# Mutating an antibody Fv against Veg protein

The target was Veg protein from Bacillota.

Target sequence: MITLLEKNGLLKIRKDVEDCIGKKVILKANKGRKKTTVREGIIESAYPSIFVVKICNQYDNTRRVSYTYSDILTATVEITVCDGEERRIMIS

Starting Fv, with each chain numbered sequentially: VH: QVQLQESGPGLVKPSQTLSLTCSFSGFSLNSLVMGFGWIRQPSGKGLEWLAHIILFDDKEYNPSLKSRLTISKDTSKNQVSLKITSVTAADTAVYFCAHGYSTDIGFDYWGQGTLVTVSS VL: DIQMTQSTSSLSASVGDRVTITCRASQSVGDYLNWYQQKPGKAVKLLIYYASDLVSGVPSRFSGSGSGTDYTLTISSLQQEDFATYFCQQTDDNPLTFGQGTKLEIK

In silico complex, binder last:
Amino acid sequence: MITLLEKNGLLKIRKDVEDCIGKKVILKANKGRKKTTVREGIIESAYPSIFVVKICNQYDNTRRVSYTYSDILTATVEITVCDGEERRIMIS
Amino acid sequence: QVQLQESGPGLVKPSQTLSLTCSFSGFSLNSLVMGFGWIRQPSGKGLEWLAHIILFDDKEYNPSLKSRLTISKDTSKNQVSLKITSVTAADTAVYFCAHGYSTDIGFDYWGQGTLVTVSS
Amino acid sequence: DIQMTQSTSSLSASVGDRVTITCRASQSVGDYLNWYQQKPGKAVKLLIYYASDLVSGVPSRFSGSGSGTDYTLTISSLQQEDFATYFCQQTDDNPLTFGQGTKLEIK
Repeated sequence: MITLLEKNGLLKIRKDVEDCIGKKVILKANKGRKKTTVREGIIESAYPSIFVVKICNQYDNTRRVSYTYSDILTATVEITVCDGEERRIMIS
Repeated sequence: QVQLQESGPGLVKPSQTLSLTCSFSGFSLNSLVMGFGWIRQPSGKGLEWLAHIILFDDKEYNPSLKSRLTISKDTSKNQVSLKITSVTAADTAVYFCAHGYSTDIGFDYWGQGTLVTVSS
Repeated sequence: DIQMTQSTSSLSASVGDRVTITCRASQSVGDYLNWYQQKPGKAVKLLIYYASDLVSGVPSRFSGSGSGTDYTLTISSLQQEDFATYFCQQTDDNPLTFGQGTKLEIK
């Protein structure tokens, strides 16, 4: 069961992600392990339950990874949006 | 062209602090994800990861050595440093600094290494 | 800690041979597995990341395969410059750990 506060938080996160489609992001994830994973990518698309990020690297290989909006709500994944001019805005 | 060069004391006495510096050049500091790490190789042994520092000054240490390690970055000097306190003969090794573009990809650029010997 | 085991410490081969080097993790590493080449007096070189992705500029005779706990580096036709020590490394969890290395020698 999702509480009313959790539902409102998920809706806001989804809207923020939708507003950032096409923007470069830094994704910082803690998998419940001792290691922090940091990735660079572009928010490619957003769906009702998940969104897709195209992960970039310097070797021109790309991988697509999906995340849930709950991943952001719980801070399992932290997303920093790079909105031109090195400006960085966290989605939360 | 990316280059990394380690600088160290060569010889350190037991119980002292070992200080290492890595000077880097040849890449854009505008990259959103930049990581620098230290790896060592004792004579006749394999590679051991010691620490790395990544974007936003997040620092991670090998837990077996964490109480003795300090990693820091000085972007104004294009340097990453490592200190190891209370050294013993077990700390004798070739020390490498390395750069990684992403924490998933590992270390794509390495220095040549610098030998540090701990001896009376 | 995740232990990485390269069961063969030394391997002899001739130019033109197909060579395989194996790496086993003590638990699944989810394809977060890299391969490195080390030659005396040279900087360590990353060859393979994500278990099977070739670093740009690395010859196509190198390939990586495997999943879960068992991974393999293959050199399809060994060249003179390929005689070196090869290390696997996992990046799934800290501490980042390397295999002990496999030294590839001429014979």

All structures and binding outcomes described here were computed rather than measured.

## Trial 1: Heavy-chain T103V and D104Q

Both mutations fell in CDR-H3, where T103 hydrogen-bonded to the backbone of target V38 and D104 formed a salt bridge with target R39. The variant scored far below its parent, the starting design.

It could not be placed reliably on the target, so its contacts are unknown. Valine lacks threonine's hydroxyl and glutamine lacks aspartate's charge, and either loss could have loosened the loop.

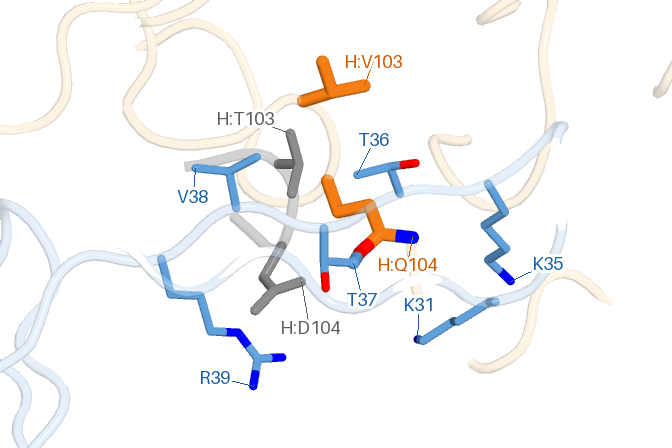
Heavy-chain T103V and D104Q near target V38 and R39, with old side chains in gray, new ones in orange and target residues in blue. These views use one predicted model apiece and draw its polar contacts as dashes; only those that persist from model to model count as bonds in the text.

## Trial 2: Heavy-chain T103L and light-chain N94S

Heavy-chain T103, the partner of target V38, became leucine. Serine replaced light-chain N94 in CDR-L3, which hydrogen-bonded to target K34 and lay against K34 and K35. This pair was predicted to bind worse than the parent.

Again no dependable binding geometry emerged. Leucine has no hydroxyl and serine offers the lysines less surface, but the two effects could not be separated.

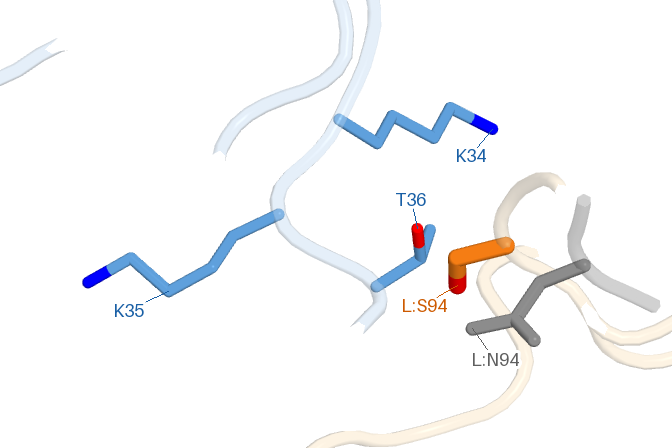
Light-chain N94S beside target K34, K35 and T36.

## Trial 3: Heavy-chain D104Q and light-chain Y50W

Heavy-chain D104Q removed the charge facing target R39, while light-chain Y50W enlarged a CDR-L2 ring that rested on target R63. Together they were expected to reduce affinity.

The modelled complex was too uncertain to interpret. Both variants carrying D104Q had lost ground, which hints that target R39 prefers an acidic partner, though each also carried another mutation.

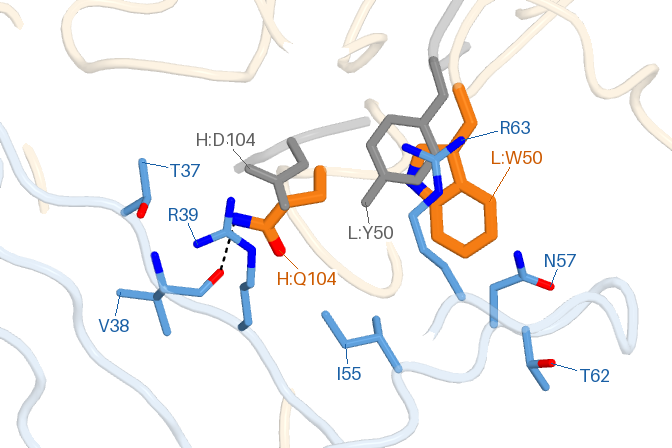
Light-chain Y50W and heavy-chain D104Q, with target residues including R39 and R63.

## Trial 4: Heavy-chain E60D and D104E

Two acids changed length but kept their charge. Heavy-chain E60 in CDR-H2 had hydrogen-bonded to target T36, including its backbone, and heavy-chain D104 had paired with target R39. The result scored above the parent and took its place.

The longer E104 kept the salt bridge and also packed against target T37 and R39. The shorter D60 made no consistent contact, and light-chain T91 lost a backbone hydrogen bond to target K35. The extra packing may have helped, but this trial alone could not assign credit to either mutation.

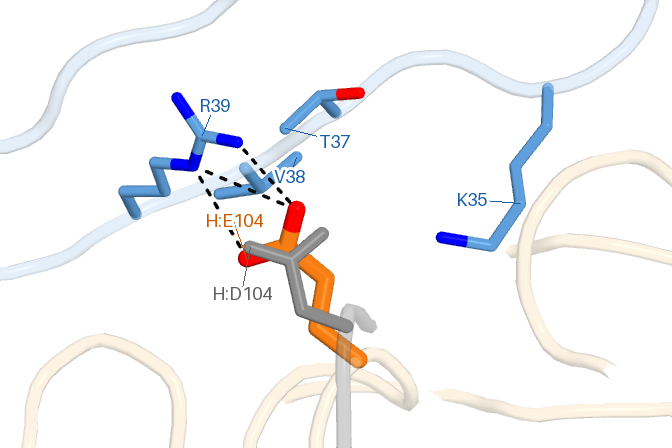
Heavy-chain D104E among target K35, T37, V38 and R39.

## Trial 5: Heavy-chain I105W

In CDR-H3, I105 sat against target N57. With tryptophan there, the Fv was predicted to bind better, and the mutation was carried forward.

W105 still touched target N57, and its backbone now hydrogen-bonded to target Y59. Heavy-chain G106 gained a backbone hydrogen bond to target Q58 as heavy-chain D108 lost its bond to that residue, and light-chain L46 replaced V55 against target Y59. Since the new hydrogen bonds came from the binder's backbone, the large ring probably helped by changing how the loop sat.

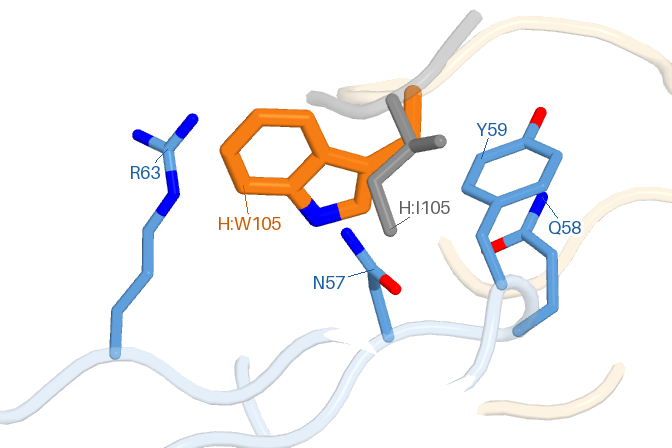
Heavy-chain I105W with target N57, Q58, Y59 and R63.

## Trial 6: Heavy-chain L32G and light-chain Y32E

Heavy-chain L32 in CDR-H1 packed against target I26 and hydrogen-bonded through its backbone to target E40. Light-chain Y32 in CDR-L1 hydrogen-bonded to target R39. Replacing both was expected to reduce affinity sharply.

Glycine kept the backbone bond but had no side chain to cover target I26, which heavy-chain V33 now touched. Light-chain E32 left target R39 for salt bridges with K31 and K35. These new charge pairs apparently could not make up for the lost contacts or for glycine's added flexibility.

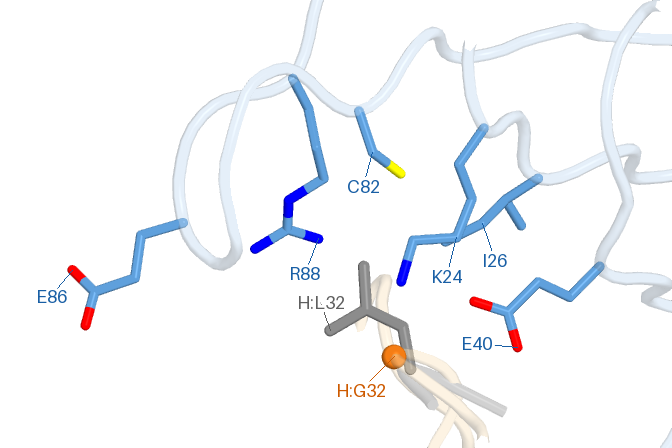
Heavy-chain L32G near target K24, I26 and E40.

## Trial 7: Heavy-chain D60E

Heavy-chain D60, which only grazed target K35, went back to the starting glutamate. The variant scored far below the parent.

E60 regained a hydrogen bond to the backbone of target T36. Other contacts came and went, and the losses included heavy-chain V33 against target R39 and the backbone bond from heavy-chain W105 to target Y59. This single mutation showed that aspartate was favored in this parent despite hardly meeting the target. The local contacts do not explain why, though the longer side chain may have nudged the wider interface out of place.

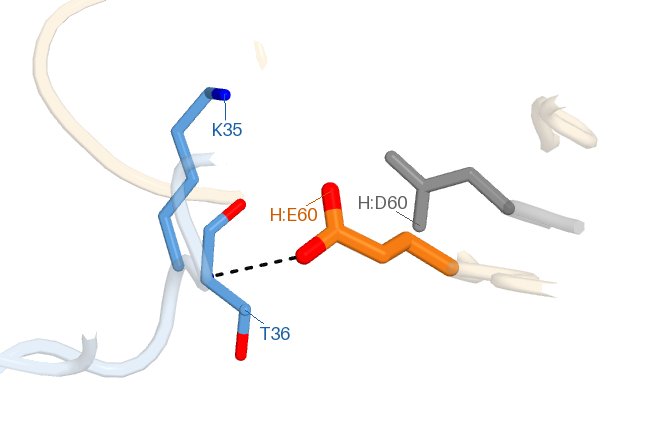
Heavy-chain D60E next to target K35 and T36.

## Trial 8: Light-chain Y32L

Light-chain Y32, hydrogen-bonded to target R39, was now changed on its own. The leucine version was predicted to bind worse.

It found no lasting contact with the target, and heavy-chain W105 and light-chain L46 both lost interactions with target Y59. Neither leucine nor the earlier glutamate kept the bond to target R39, suggesting that tyrosine's long reach and hydroxyl suit this position.

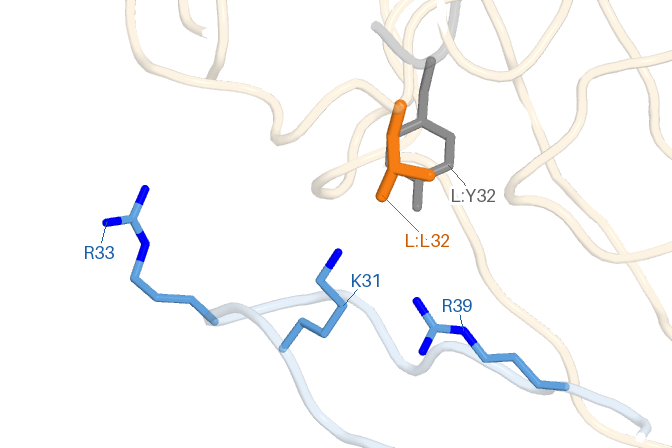
Light-chain Y32L with target K31, R33 and R39.

## Trial 9: Heavy-chain D108R and light-chain Y50L

One mutation reversed the charge of heavy-chain D108, a CDR-H3 residue lying against target Y59. The other removed the ring of light-chain Y50 from beside target R63. A large reduction in affinity was predicted.

R108 stayed on target Y59 and added a hydrogen bond to the Q58 backbone, but heavy-chain G106 lost its own bond to target Q58. L50 scarcely reached target R63. The cost could reflect lost aromatic packing, a disturbed CDR-H3 or extra positive charge facing an already basic site.

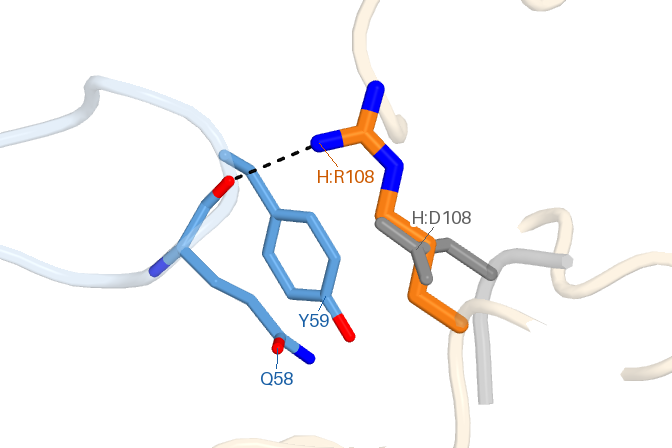
Heavy-chain D108R beside target Q58 and Y59.

## Trial 10: Heavy-chain I54L and W105S

Heavy-chain I54 in CDR-H2 touched target V38, while heavy-chain W105 engaged target N57 and Y59. With leucine and serine in their places, the design scored far below the parent.

No trustworthy arrangement of the complex was found. Shrinking tryptophan to serine is the likelier cause, given trial 5, although leucine's different branching may also have mattered.

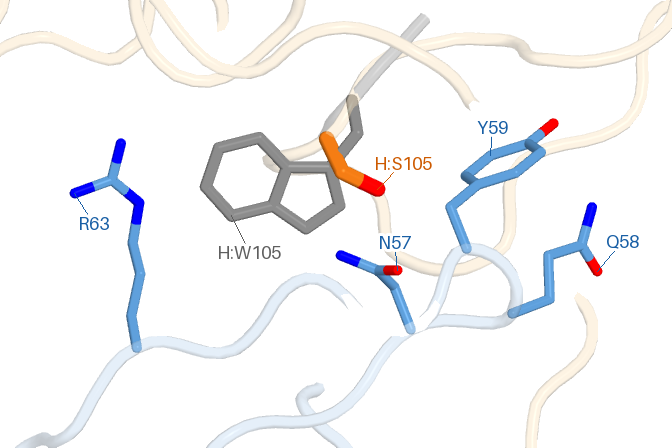
Heavy-chain W105S with target N57, Q58, Y59 and R63.

## Trial 11: Heavy-chain V33W and W105Y

Tryptophan replaced heavy-chain V33, a CDR-H1 residue nestled against target V38, R39 and E40. Tyrosine replaced heavy-chain W105 at target N57 and Y59. The combination was predicted to bind much worse.

Y105 kept the backbone bond to target Y59, packed against N57, Y59 and R63, and hydrogen-bonded to R63. W33 left target V38 and R39 to lie along E40, C56, N57 and Q58, while neighboring heavy-chain L32 lost its contact with target I26 and its backbone bond to E40. Crowding in CDR-H1 is a plausible explanation, but the tyrosine could share the blame.

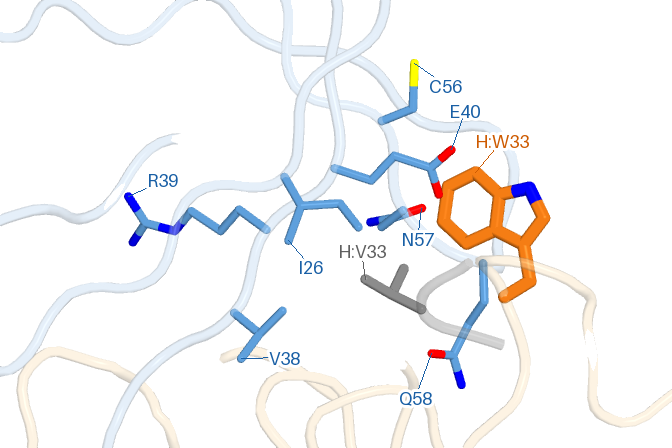
Heavy-chain V33W among target I26, V38 to E40, and C56 to Q58.

## Trial 12: Heavy-chain S31K and G106L

Heavy-chain S31 in CDR-H1 hydrogen-bonded to target E40, and the backbone of heavy-chain G106 in CDR-H3 did the same with target Q58. Mutating both was expected to reduce affinity greatly.

Both bonds disappeared. Heavy-chain K31 only brushed target E40 and C56, and L106 hardly met target Q58 and Y59. Heavy-chain T103, E104 and W105 also lost contacts, including the salt bridge to target R39. Such widespread losses suggest that CDR-H3 had no room for leucine at 106, though the lysine's part was not isolated.

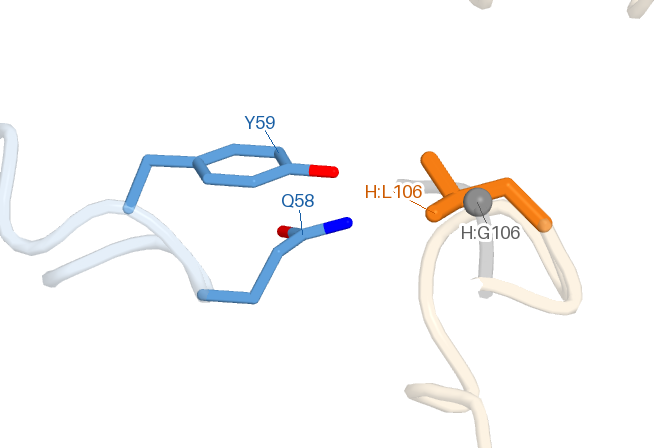
Heavy-chain G106L near target Q58 and Y59.

## Trial 13: Heavy-chain S102I and T103Y

Two small CDR-H3 residues became bulky ones. S102 had hydrogen-bonded to the backbone of target V38, and in this parent T103 bonded to target K35. The variant scored far below the parent.

The Fv shifted on the target. I102 had no stable partner, while Y103 lay along target T37 to R39 and made a backbone hydrogen bond to R39. Heavy-chain E104 now formed a salt bridge with target R63. The small hydroxyl side chains may have been keeping the loop aligned with the target's strand.

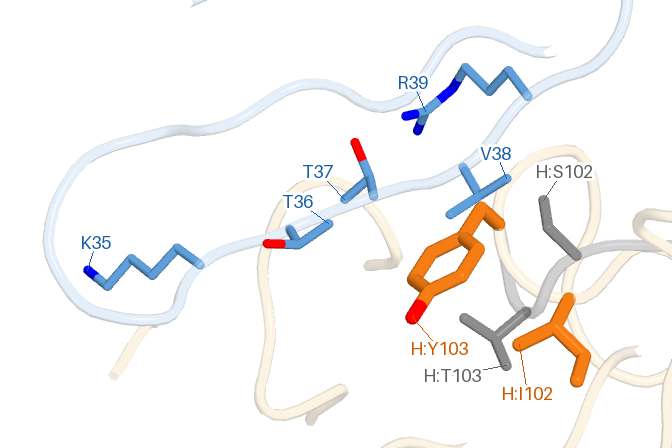
Heavy-chain S102I and T103Y along target K35 to R39.

## Trial 14: Light-chain D53T

Light-chain D53 in CDR-L2 formed a salt bridge with target R63. With neutral threonine instead, the Fv was predicted to bind worse.

T53 made only glancing contact with target N61, and light-chain Y50 no longer packed against target R63. The aspartate likely did two jobs, attracting the arginine and holding it against the tyrosine ring.

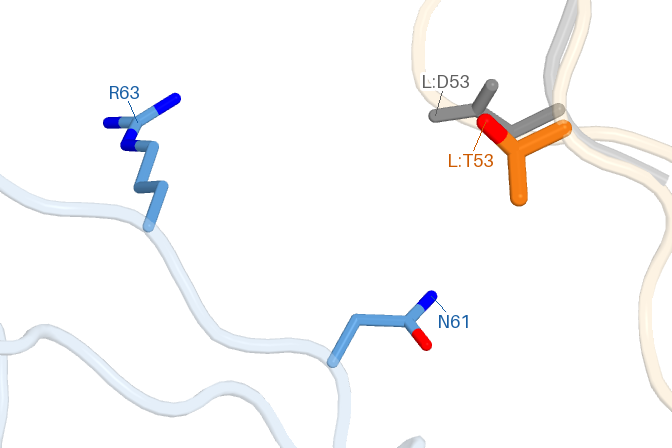
Light-chain D53T beside target N61 and R63.

## Trial 15: Heavy-chain S31Y and F56T

Heavy-chain S31 hydrogen-bonded to target E40, and heavy-chain F56 in CDR-H2 rested against target I26, T80 and R88. The two mutations were expected to enhance affinity, and both were kept.

Y31 exchanged the hydrogen bond for packing against target E40 and C56, while T56 had no persistent contact. Heavy-chain V33 gained a backbone hydrogen bond to target E40, and heavy-chain W105 and D108 added packing against target Y59 and Q58, respectively. Those gains may have outweighed the lost phenylalanine contacts, or removing that ring may itself have let the Fv settle.

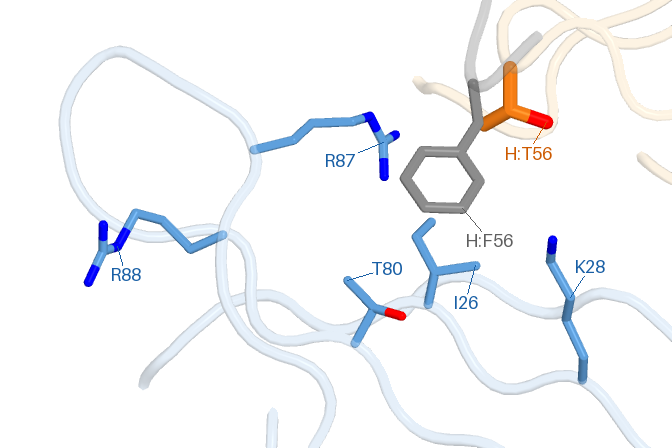
Heavy-chain F56T near target I26, T80 and R88.

## What the predictions favor

The best design came from trial 15 and carried heavy-chain S31Y, F56T, E60D, D104E and I105W, with the light chain unchanged. It was predicted to bind far better than the start, with moderate confidence in the modelled interface.

Final sequence: VH: QVQLQESGPGLVKPSQTLSLTCSFSGFSLNYLVMGFGWIRQPSGKGLEWLAHIILTDDKDYNPSLKSRLTISKDTSKNQVSLKITSVTAADTAVYFCAHGYSTEWGFDYWGQGTLVTVSS VL: DIQMTQSTSSLSASVGDRVTITCRASQSVGDYLNWYQQKPGKAVKLLIYYASDLVSGVPSRFSGSGSGTDYTLTISSLQQEDFATYFCQQTDDNPLTFGQGTKLEIK

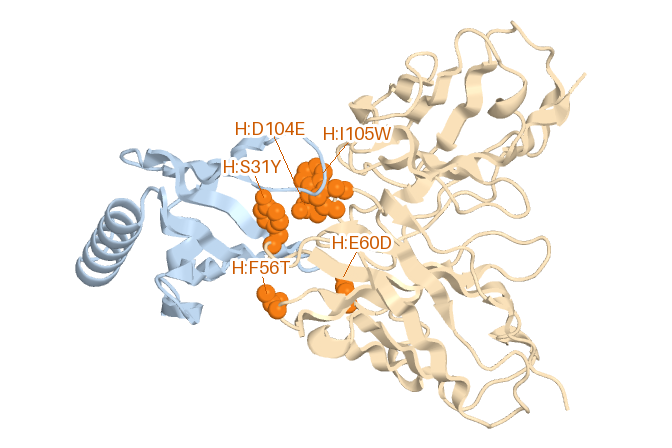
The final complex, with the target in pale blue, the binder in pale orange and side chains that differ from the start as orange spheres.

The predictions favor acids and tyrosines opposite the target's basic residues. Target R39 paired with heavy-chain E104 and light-chain Y32, and target R63 with light-chain D53 and Y50. Heavy-chain D58 and light-chain D92 and D1 formed salt bridges with target K28, R33 and K34, respectively, though these were never varied.

Against the target's N57 to Y59 loop, the favored arrangement is tryptophan at heavy-chain 105 followed by glycine. Around target I26 and V38 to E40, it is moderately sized hydrophobic residues at heavy-chain 32 and 33, with small hydroxyl side chains nearby at heavy-chain 102 and 103. Heavy-chain 60 prefers aspartate to glutamate, while heavy-chain Y31 and T56 are supported only as a pair.

The predictions argue against neutralizing the partners of target R39 and R63, removing the rings at light-chain 32 and 50, trimming heavy-chain L32 or light-chain N94, and adding bulk at heavy-chain 33, 102, 103 or 106. Much of that advice rests on paired mutations. The firmest preferences, each tested alone, are heavy-chain D60 and W105 and light-chain Y32 and D53.